The surface this nanobody covers on bacteriocin-protection protein is an alanine-rich helix face and the proline-rich loop that precedes it, a patch made mostly of small, nonpolar side chains.

The target sequence: MSDTPQTTTPAPGSAPSAAASSPALPGGVVHELPADLAASLLADPPTAQLWRGLTPLGRNEFVCWVEDAKKPETRARRIRRTGEEMHEGKRRPCCWPGCKHRERTGR

The starting nanobody: QVQLVESGGGLVQAGGSLRLSCAASESTLRRFVMGWFRQAPGPEREFVATILPGDGRTYYRNSVKGRFTISRDNAKNTVYLQMNNMKPEDTAVYYCAAFGSPGRGLFGLKFYWGQGTQVTVSS

This is the structural model for those sequences.
């Protein structure tokens, strides 16, 4: 059991102590956090903290942007850029026109 | 069902080395990000290292870069953590983890955990 506010859905059969917190990272409104982006964020606690401070909409835009990459190298660059842009003060990816998968959720 | 079993923990002198193993159920290494987390006394389980399925890209906590190496053997369904130049602050219970999107929509990132293996670094 984990744990934490950082892990909202601990795996079945987990053995964590009752006091332990799992490393949870939230996703977006309609996009779940992909595991490769999660791994990158978890590796740097200050970056993970910035991610937790985004709104669900802001996180959704970064995830949608990362997932829209067609080539693996572009996806890896967008993952790196997600952390960098947040440290630059951005709350959404620069110049991304917006997630099209959120229709009818926020007008 | 994902099952993860860690082994290789123990007592080591500062500056020494230890290798942890995580035996995983079949197919797990191809589907999930595999990783090592650790928990010292306290509530937080901290990230140590991950290795992605497919290309095997790795990420490390800054404090262990250059000292720890995560690796895998897909044929044996096993992930390893080689820990060199160990320091007393590396003392913790080390957990193998598998995580990724569950594919069923209602859950966020899903973590599967092993039982943990104690690592103690004496001065």
């Amino acid at each position: 059991m984990s744990d934490t506010p950082q892990t909202t859905t601990p795996a079945p059969g987990s053995a964590p102590s009752a006091a332990a917190s799992s490393p949870a990272l939230p996703g977006g409104v309609v996009h779940e956090l992909p595991a490769d982006l999660a791994a990158s964020l978890l590796a740097d606690p200050p970056t993970a903290q910035l991610w937790r401070g985004l709104t669900p909409l802001g996180r959704n835009e970064f995830v949608c942007w990362v997932e829209d990459a067609k080539k693996p190298e572009t996806r890896a660059r967008r993952i790196r850029r997600t952390g960098e842009e947040m440290h630059e003060g951005k709350r959404r990816p620069c110049c991304w026109p917006g997630c099209k998968h959120r229709e009818r959720t926020g007008r | 069902q994902v099952q993860l079993v860690e082994s290789g923990g123990g007592l080591v002198q500062a500056g020494g080395s230890l290798r942890l193993s995580c035996a995983a159920s079949e197919s797990t290494l191809r589907r999930f990000v595999m990783g090592w987390f650790r928990q010292a006394p306290g509530p937080e389980r901290e990230f140590v290292a991950t290795i992605l399925p497919g290309d095997g890209r790795t990420y490390y906590r800054n404090s262990v870069k250059g000292r720890f190496t995560i690796s895998r053997d897909n044929a044996k369904n096993t992930v390893y953590l080689q820990m060199n130049n160990m320091k007393p602050e590396d003392t913790a219970v080390y957990y193998c983890a598998a995580f990724g999107s569950p594919g069923r929509g209602l859950f966020g990132l899903k973590f599967y955990w092993g039982q943990g293996t104690q690592v103690t670094v004496s001065s």

All structures and binding effects here are model predictions, not experimental findings. Numbering is sequential along each chain, not by an antibody scheme.

At the start, the binder's CDR residues Val33, Thr50, Leu52, Tyr59, Phe99 and Leu109, with framework Phe47, lie along the target helix from Ala35 to Ala43. Its framework residues Phe37, Arg45 and Trp113, with Phe111 of CDR3, meet the target loop around Pro16 and Pro23.

The first step is L52K+L109N, replacing leucines that rest against target Asp36 and Ala38, respectively. Under these edits, the interface is predicted to become far weaker. No reliable pose emerges, so neither edit can be singled out.

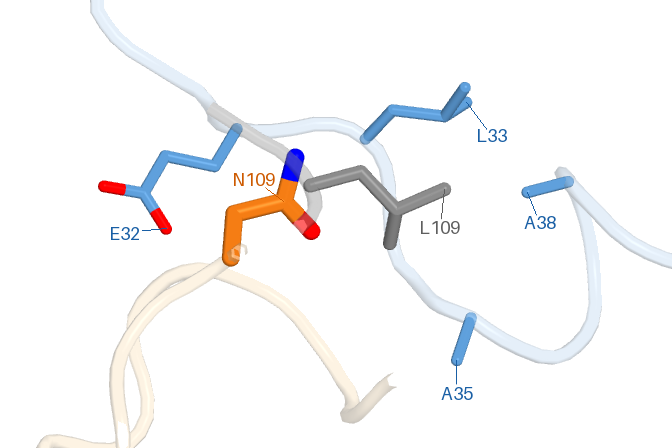
L109N laid onto the earlier pose near target Glu32, Leu33, Ala35 and Ala38, with the old side chain gray, the new one orange and target residues blue. In every panel, a dashed line is a polar contact in that particular model; the text follows the consensus of the predictions, so the two can differ.

Next is F32K+L106G. Binder Phe32, in CDR1, has no lasting contact, and Leu106, in CDR3, grazes target Glu32. The model suggests that the pair enhances recognition, and it becomes the baseline. Contacts at both positions stay as they were, though binder Tyr95 now meets target Pro16. Glycine may let CDR3 settle more comfortably, but this step cannot divide the credit.

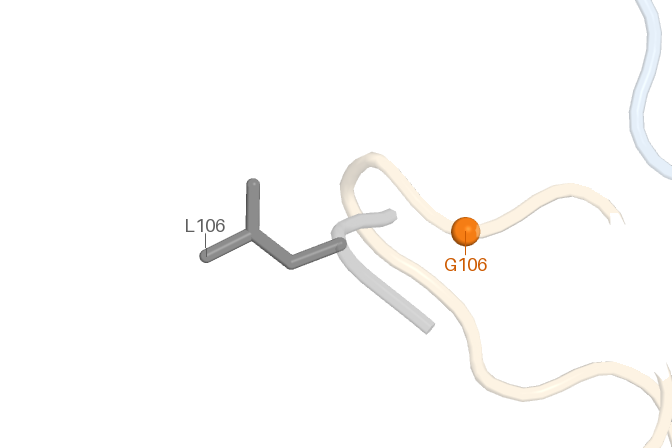
L106G, with no target residue near enough to draw.

In F99T+G106S, binder Phe99 starts against target Ala39 and Leu42, while Gly106 brushes target Glu32. In the model, the pair appears to impair binding severely. There is no dependable pose to inspect. Threonine may be too small to cover the helix as the ring does, though the serine could also contribute.

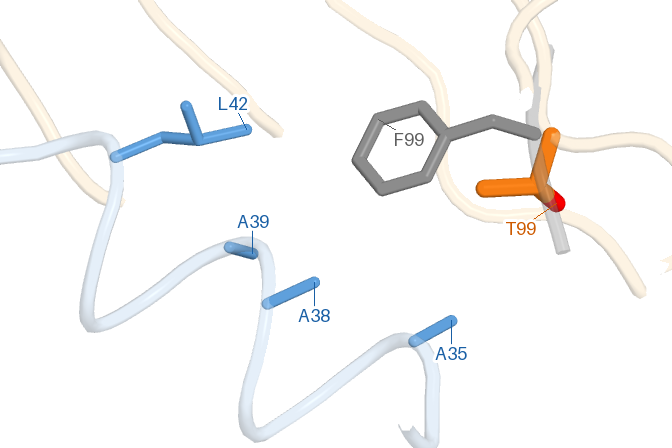
F99T beside target Ala35, Ala38, Ala39 and Leu42.

G106Y+F107G edits neighbours in CDR3: both skim target Glu32, and Phe107 also skims target Gly28 and Val29. If these edits are made, the binder is expected to bind about equally well, so the baseline stays. The binder shifts, with its Tyr106 lightly touching target Pro26, Gly28 and Val29 and its Gly107 holding no contact. Perhaps the loop tolerates an aromatic residue and a glycine in either order.

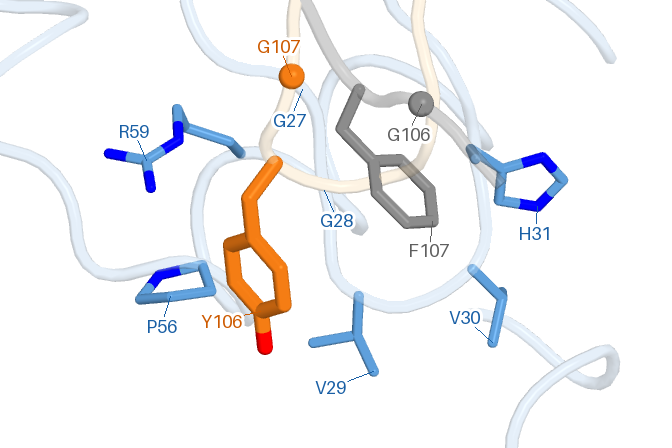
G106Y+F107G with target Gly27 through His31, Pro56 and Arg59.

K110I replaces a CDR3 lysine that has no persistent partner on the target. The change hurts predicted binding. Isoleucine finds no partner either, but the pose moves: binder Arg45 and Tyr95 leave target Pro16, and binder Leu109 leaves target Leu25. The effect looks indirect, possibly through the shape of CDR3.

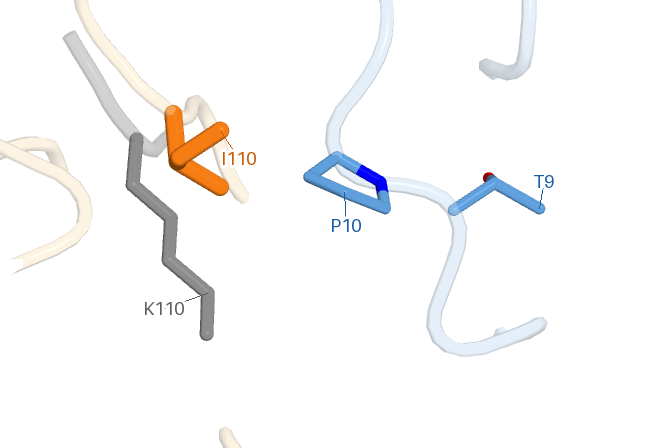
K110I with target Thr9 and Pro10.

L52V shortens the CDR2 leucine lying against target Asp36. The computed verdict is that it stabilizes binding, and it joins F32K+L106G in the baseline. Valine keeps the contact, while binder Thr50 settles on target Ala39 and binder Arg57 forms a salt bridge with target Asp36. Binder Arg45 gives up target Pro16. The smaller side chain probably lets its neighbours approach the helix.

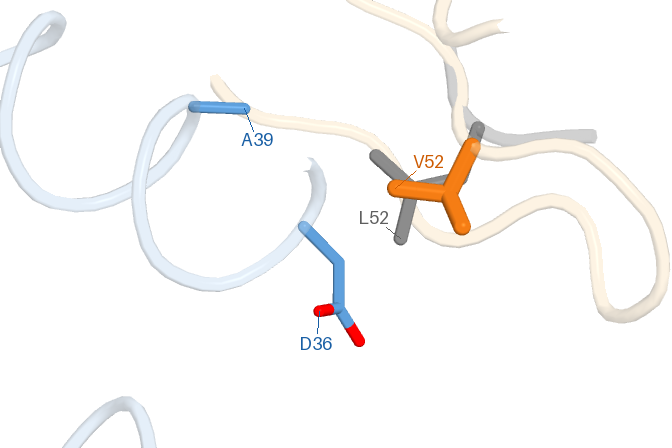
L52V beside target Asp36 and Ala39.

In R57I+G106Y, binder Arg57 bridges to target Asp36, touches target Ala76 and sits near the like charge of target Arg75; binder Gly106 now has no regular contact. Under these edits, the modelled interface becomes far weaker. The pose changes, the isoleucine holds no contact and the tyrosine only grazes target Glu32. Losing the salt bridge is a plausible cost, but its share cannot be separated from that of losing glycine.

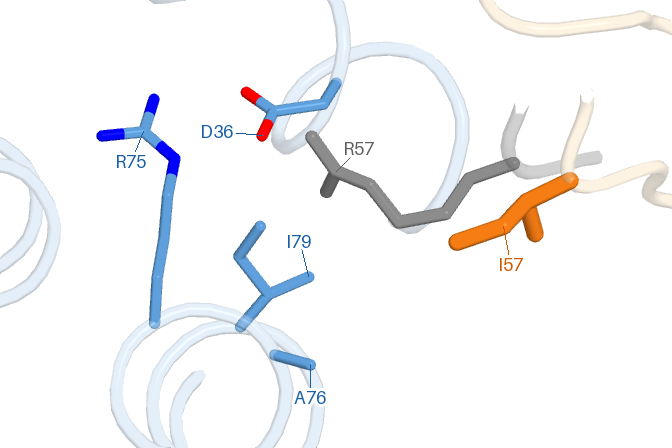
R57I with target Asp36, Arg75, Ala76 and Ile79.

Y59V replaces the CDR2 ring lying across target Ala39 and Ser40. The model suggests that this greatly hinders recognition. The binder moves, and valine only just reaches target Ala39, Ser40 and Ala43. Such small target residues likely need a partner with more reach and a broader face.

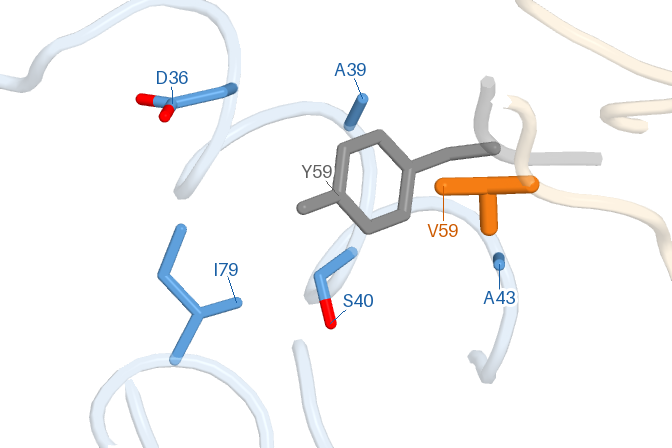
Y59V with target Asp36, Ala39, Ser40, Ala43 and Ile79.

Y59W+L109Y enlarges both that tyrosine and the CDR3 leucine on target Ala38. The pair appears to impair predicted binding severely. No convincing pose is found; crowding against the helix at either site is one possible reason.

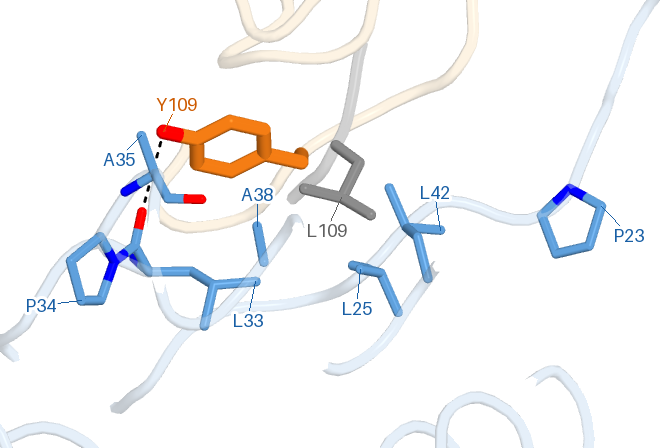
L109Y with target Pro23, Leu25, Leu33, Ala38 and Leu42.

D55T+G106L changes a CDR2 aspartate that brushes target Pro72, along with the noncontacting CDR3 glycine. If both edits are made, the binder is predicted to bind far worse. Threonine has no stable contact and leucine skims target Glu32. In the altered pose, binder Thr50 loses target Ala39 and binder Arg57 loses its salt bridge, suggesting that CDR2 has been unseated.

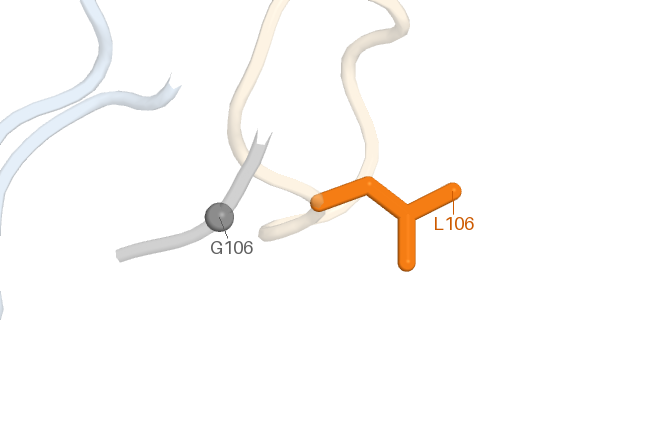
G106L, with the old binder laid onto the new pose and no target residue close enough to show.

D55T+F107L pairs the same edit near target Pro72 with one at binder Phe107, which has no steady partner in this baseline. The change hurts computed binding badly. The new leucine rests on target Glu32, but the binder shifts and the same CDR2 contacts disappear. Binder Asp55 may help orient its neighbour Arg57, although D55T is not tested alone.

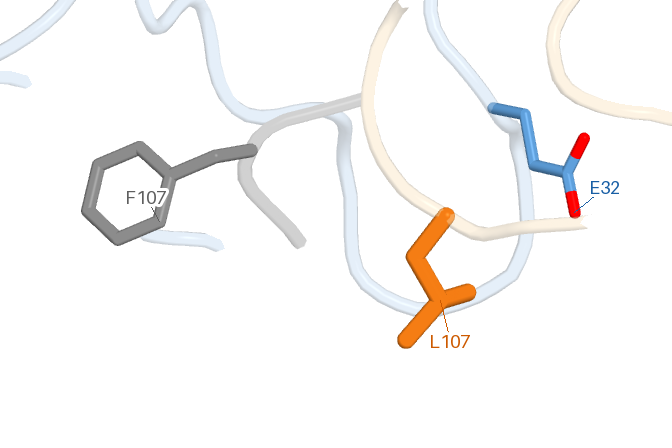
F107L beside target Glu32, with the old binder laid onto the new pose.

S101N edits a CDR3 serine that hydrogen-bonds to the backbone of target Leu33. The predicted verdict is roughly neutral, and serine stays. Asparagine makes the same bond, which probably explains the tolerance. Elsewhere, binder Leu109 gains target Ala35, while binder Trp113 loses its hydrogen bond to target Ser22.

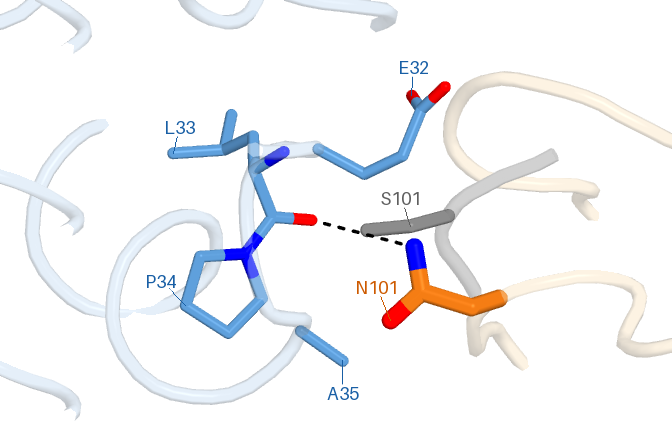
S101N with target Glu32, Leu33, Pro34 and Ala35.

G106L alone returns the noncontacting glycine to the original leucine. Under this edit, the interface is expected to become weaker. Leucine merely brushes target Glu32, and the repositioned binder loses both Phe111's packing and Trp113's hydrogen bond at target Ser22. This supports a role for glycine in the earlier gain, perhaps through backbone freedom.

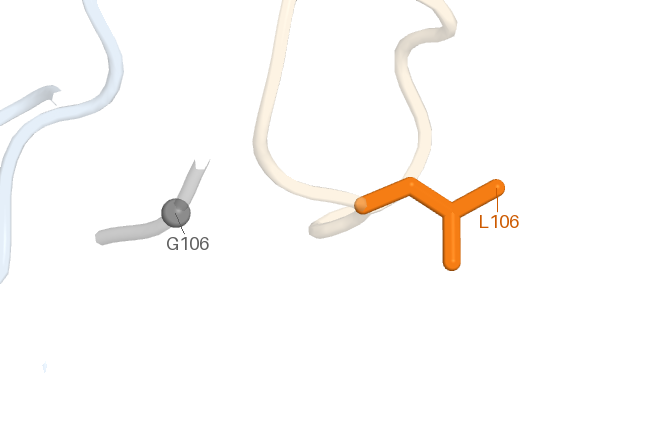
G106L, with the old binder overlaid on the new pose and no target residue within drawing range.

F111D replaces the CDR3 ring that sits on target Ser22 and Pro23. The model suggests that this strongly hinders recognition, and it cannot place the binder with confidence. Aromatic rings stack well on proline, whereas a carboxylate would probably be costly to bury there.

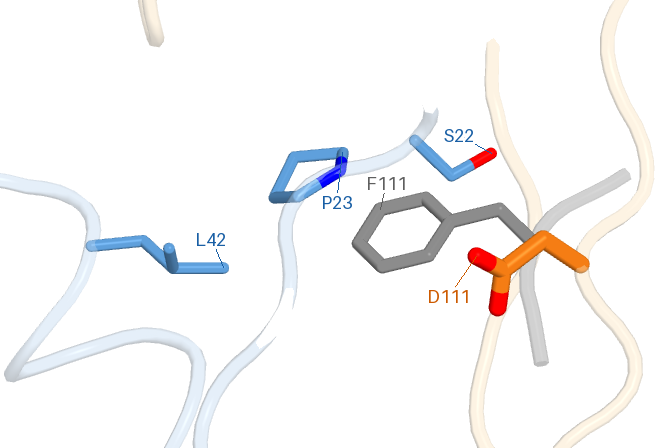
F111D laid onto the earlier pose, with target Ser22, Pro23 and Leu42.

L109G removes the side chain resting on target Ala38. It appears to impair modelled binding severely, leaving no trustworthy pose. This single edit shows that the position matters, presumably for nonpolar cover of the helix, though glycine might also loosen the loop.

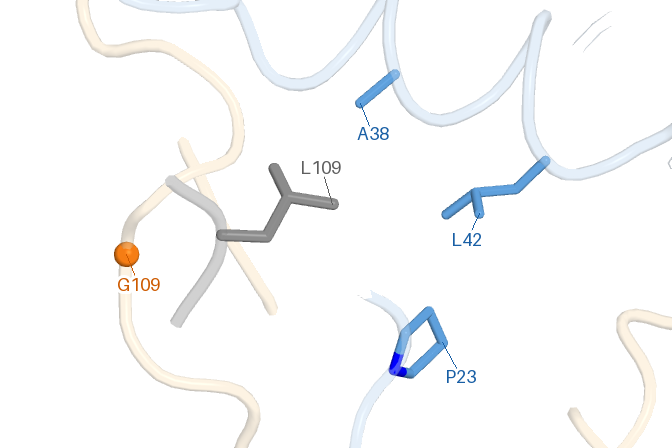
L109G laid onto the earlier pose, with target Pro23, Ala38 and Leu42.

F111L puts an aliphatic side chain in place of the ring on target Ser22 and Pro23. If it is made, the binder is predicted to bind worse. Leucine keeps only the proline, the pose shifts and binder Trp113 loses its hydrogen bond, despite new CDR3 contacts with target Glu32, Leu33 and Ala38. Nonpolar bulk seems to do only part of the ring's job.

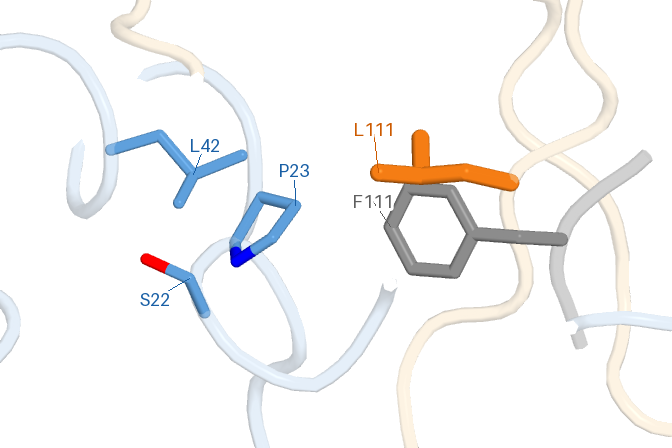
F111L beside target Ser22, Pro23 and Leu42.

Y59K+S101N changes the tyrosine on target Ala39 and Ser40 and the serine bonded to target Leu33. The change hurts predicted binding greatly, and no credible pose results. Since S101N alone is about neutral, lysine is the likely cause, offering a flexible charged chain in place of a flat ring.

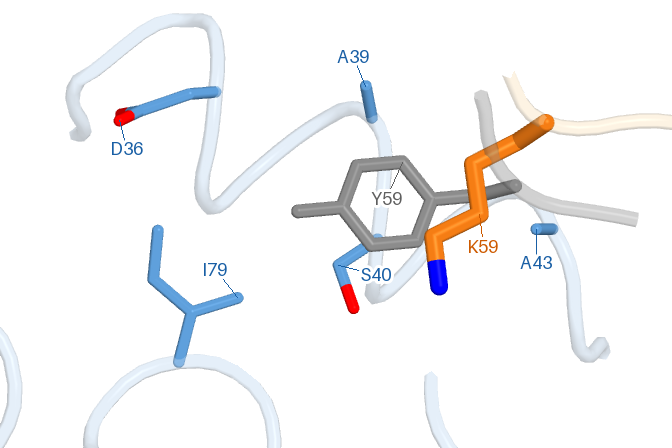
Y59K with target Asp36, Ala39, Ser40, Ala43 and Ile79.

The best design overall carries F32K+L52V+L106G and is predicted to bind far better than the start: QVQLVESGGGLVQAGGSLRLSCAASESTLRRKVMGWFRQAPGPEREFVATIVPGDGRTYYRNSVKGRFTISRDNAKNTVYLQMNNMKPEDTAVYYCAAFGSPGRGGFGLKFYWGQGTQVTVSS

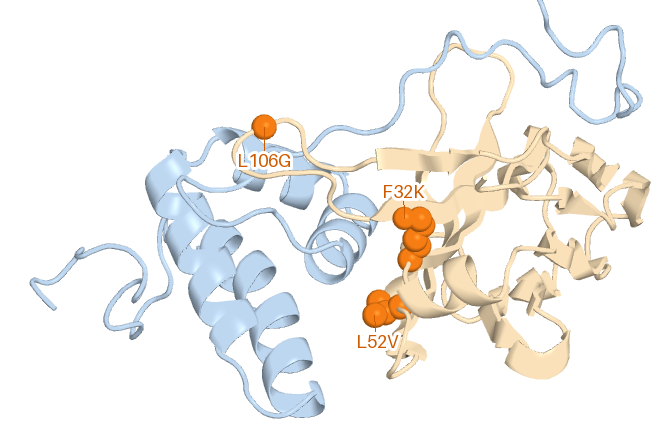
The whole final complex, with the target pale blue, the binder pale orange and side chains that differ from the start as orange spheres.

The predictions favor a binder that covers this target's small side chains with well-fitted nonpolar ones: Tyr59 over target Ala39 and Ser40, Leu109 on target Ala38, Phe111 on target Ser22 and Pro23, and probably Phe99 on target Ala39. In CDR2 they favor a compact valine at 52, which seems to let binder Arg57 pair with target Asp36. At binder position 101, either serine or asparagine supplies the hydrogen bond to the target backbone.

They argue against shrinking binder positions 59, 109 and 111, putting charge at 59 or 111, or enlarging 59 and 109 together. Binder residues with little direct contact matter too, so the favored course is to keep a glycine around 106, lysine at 110 and, less certainly, aspartate at 55.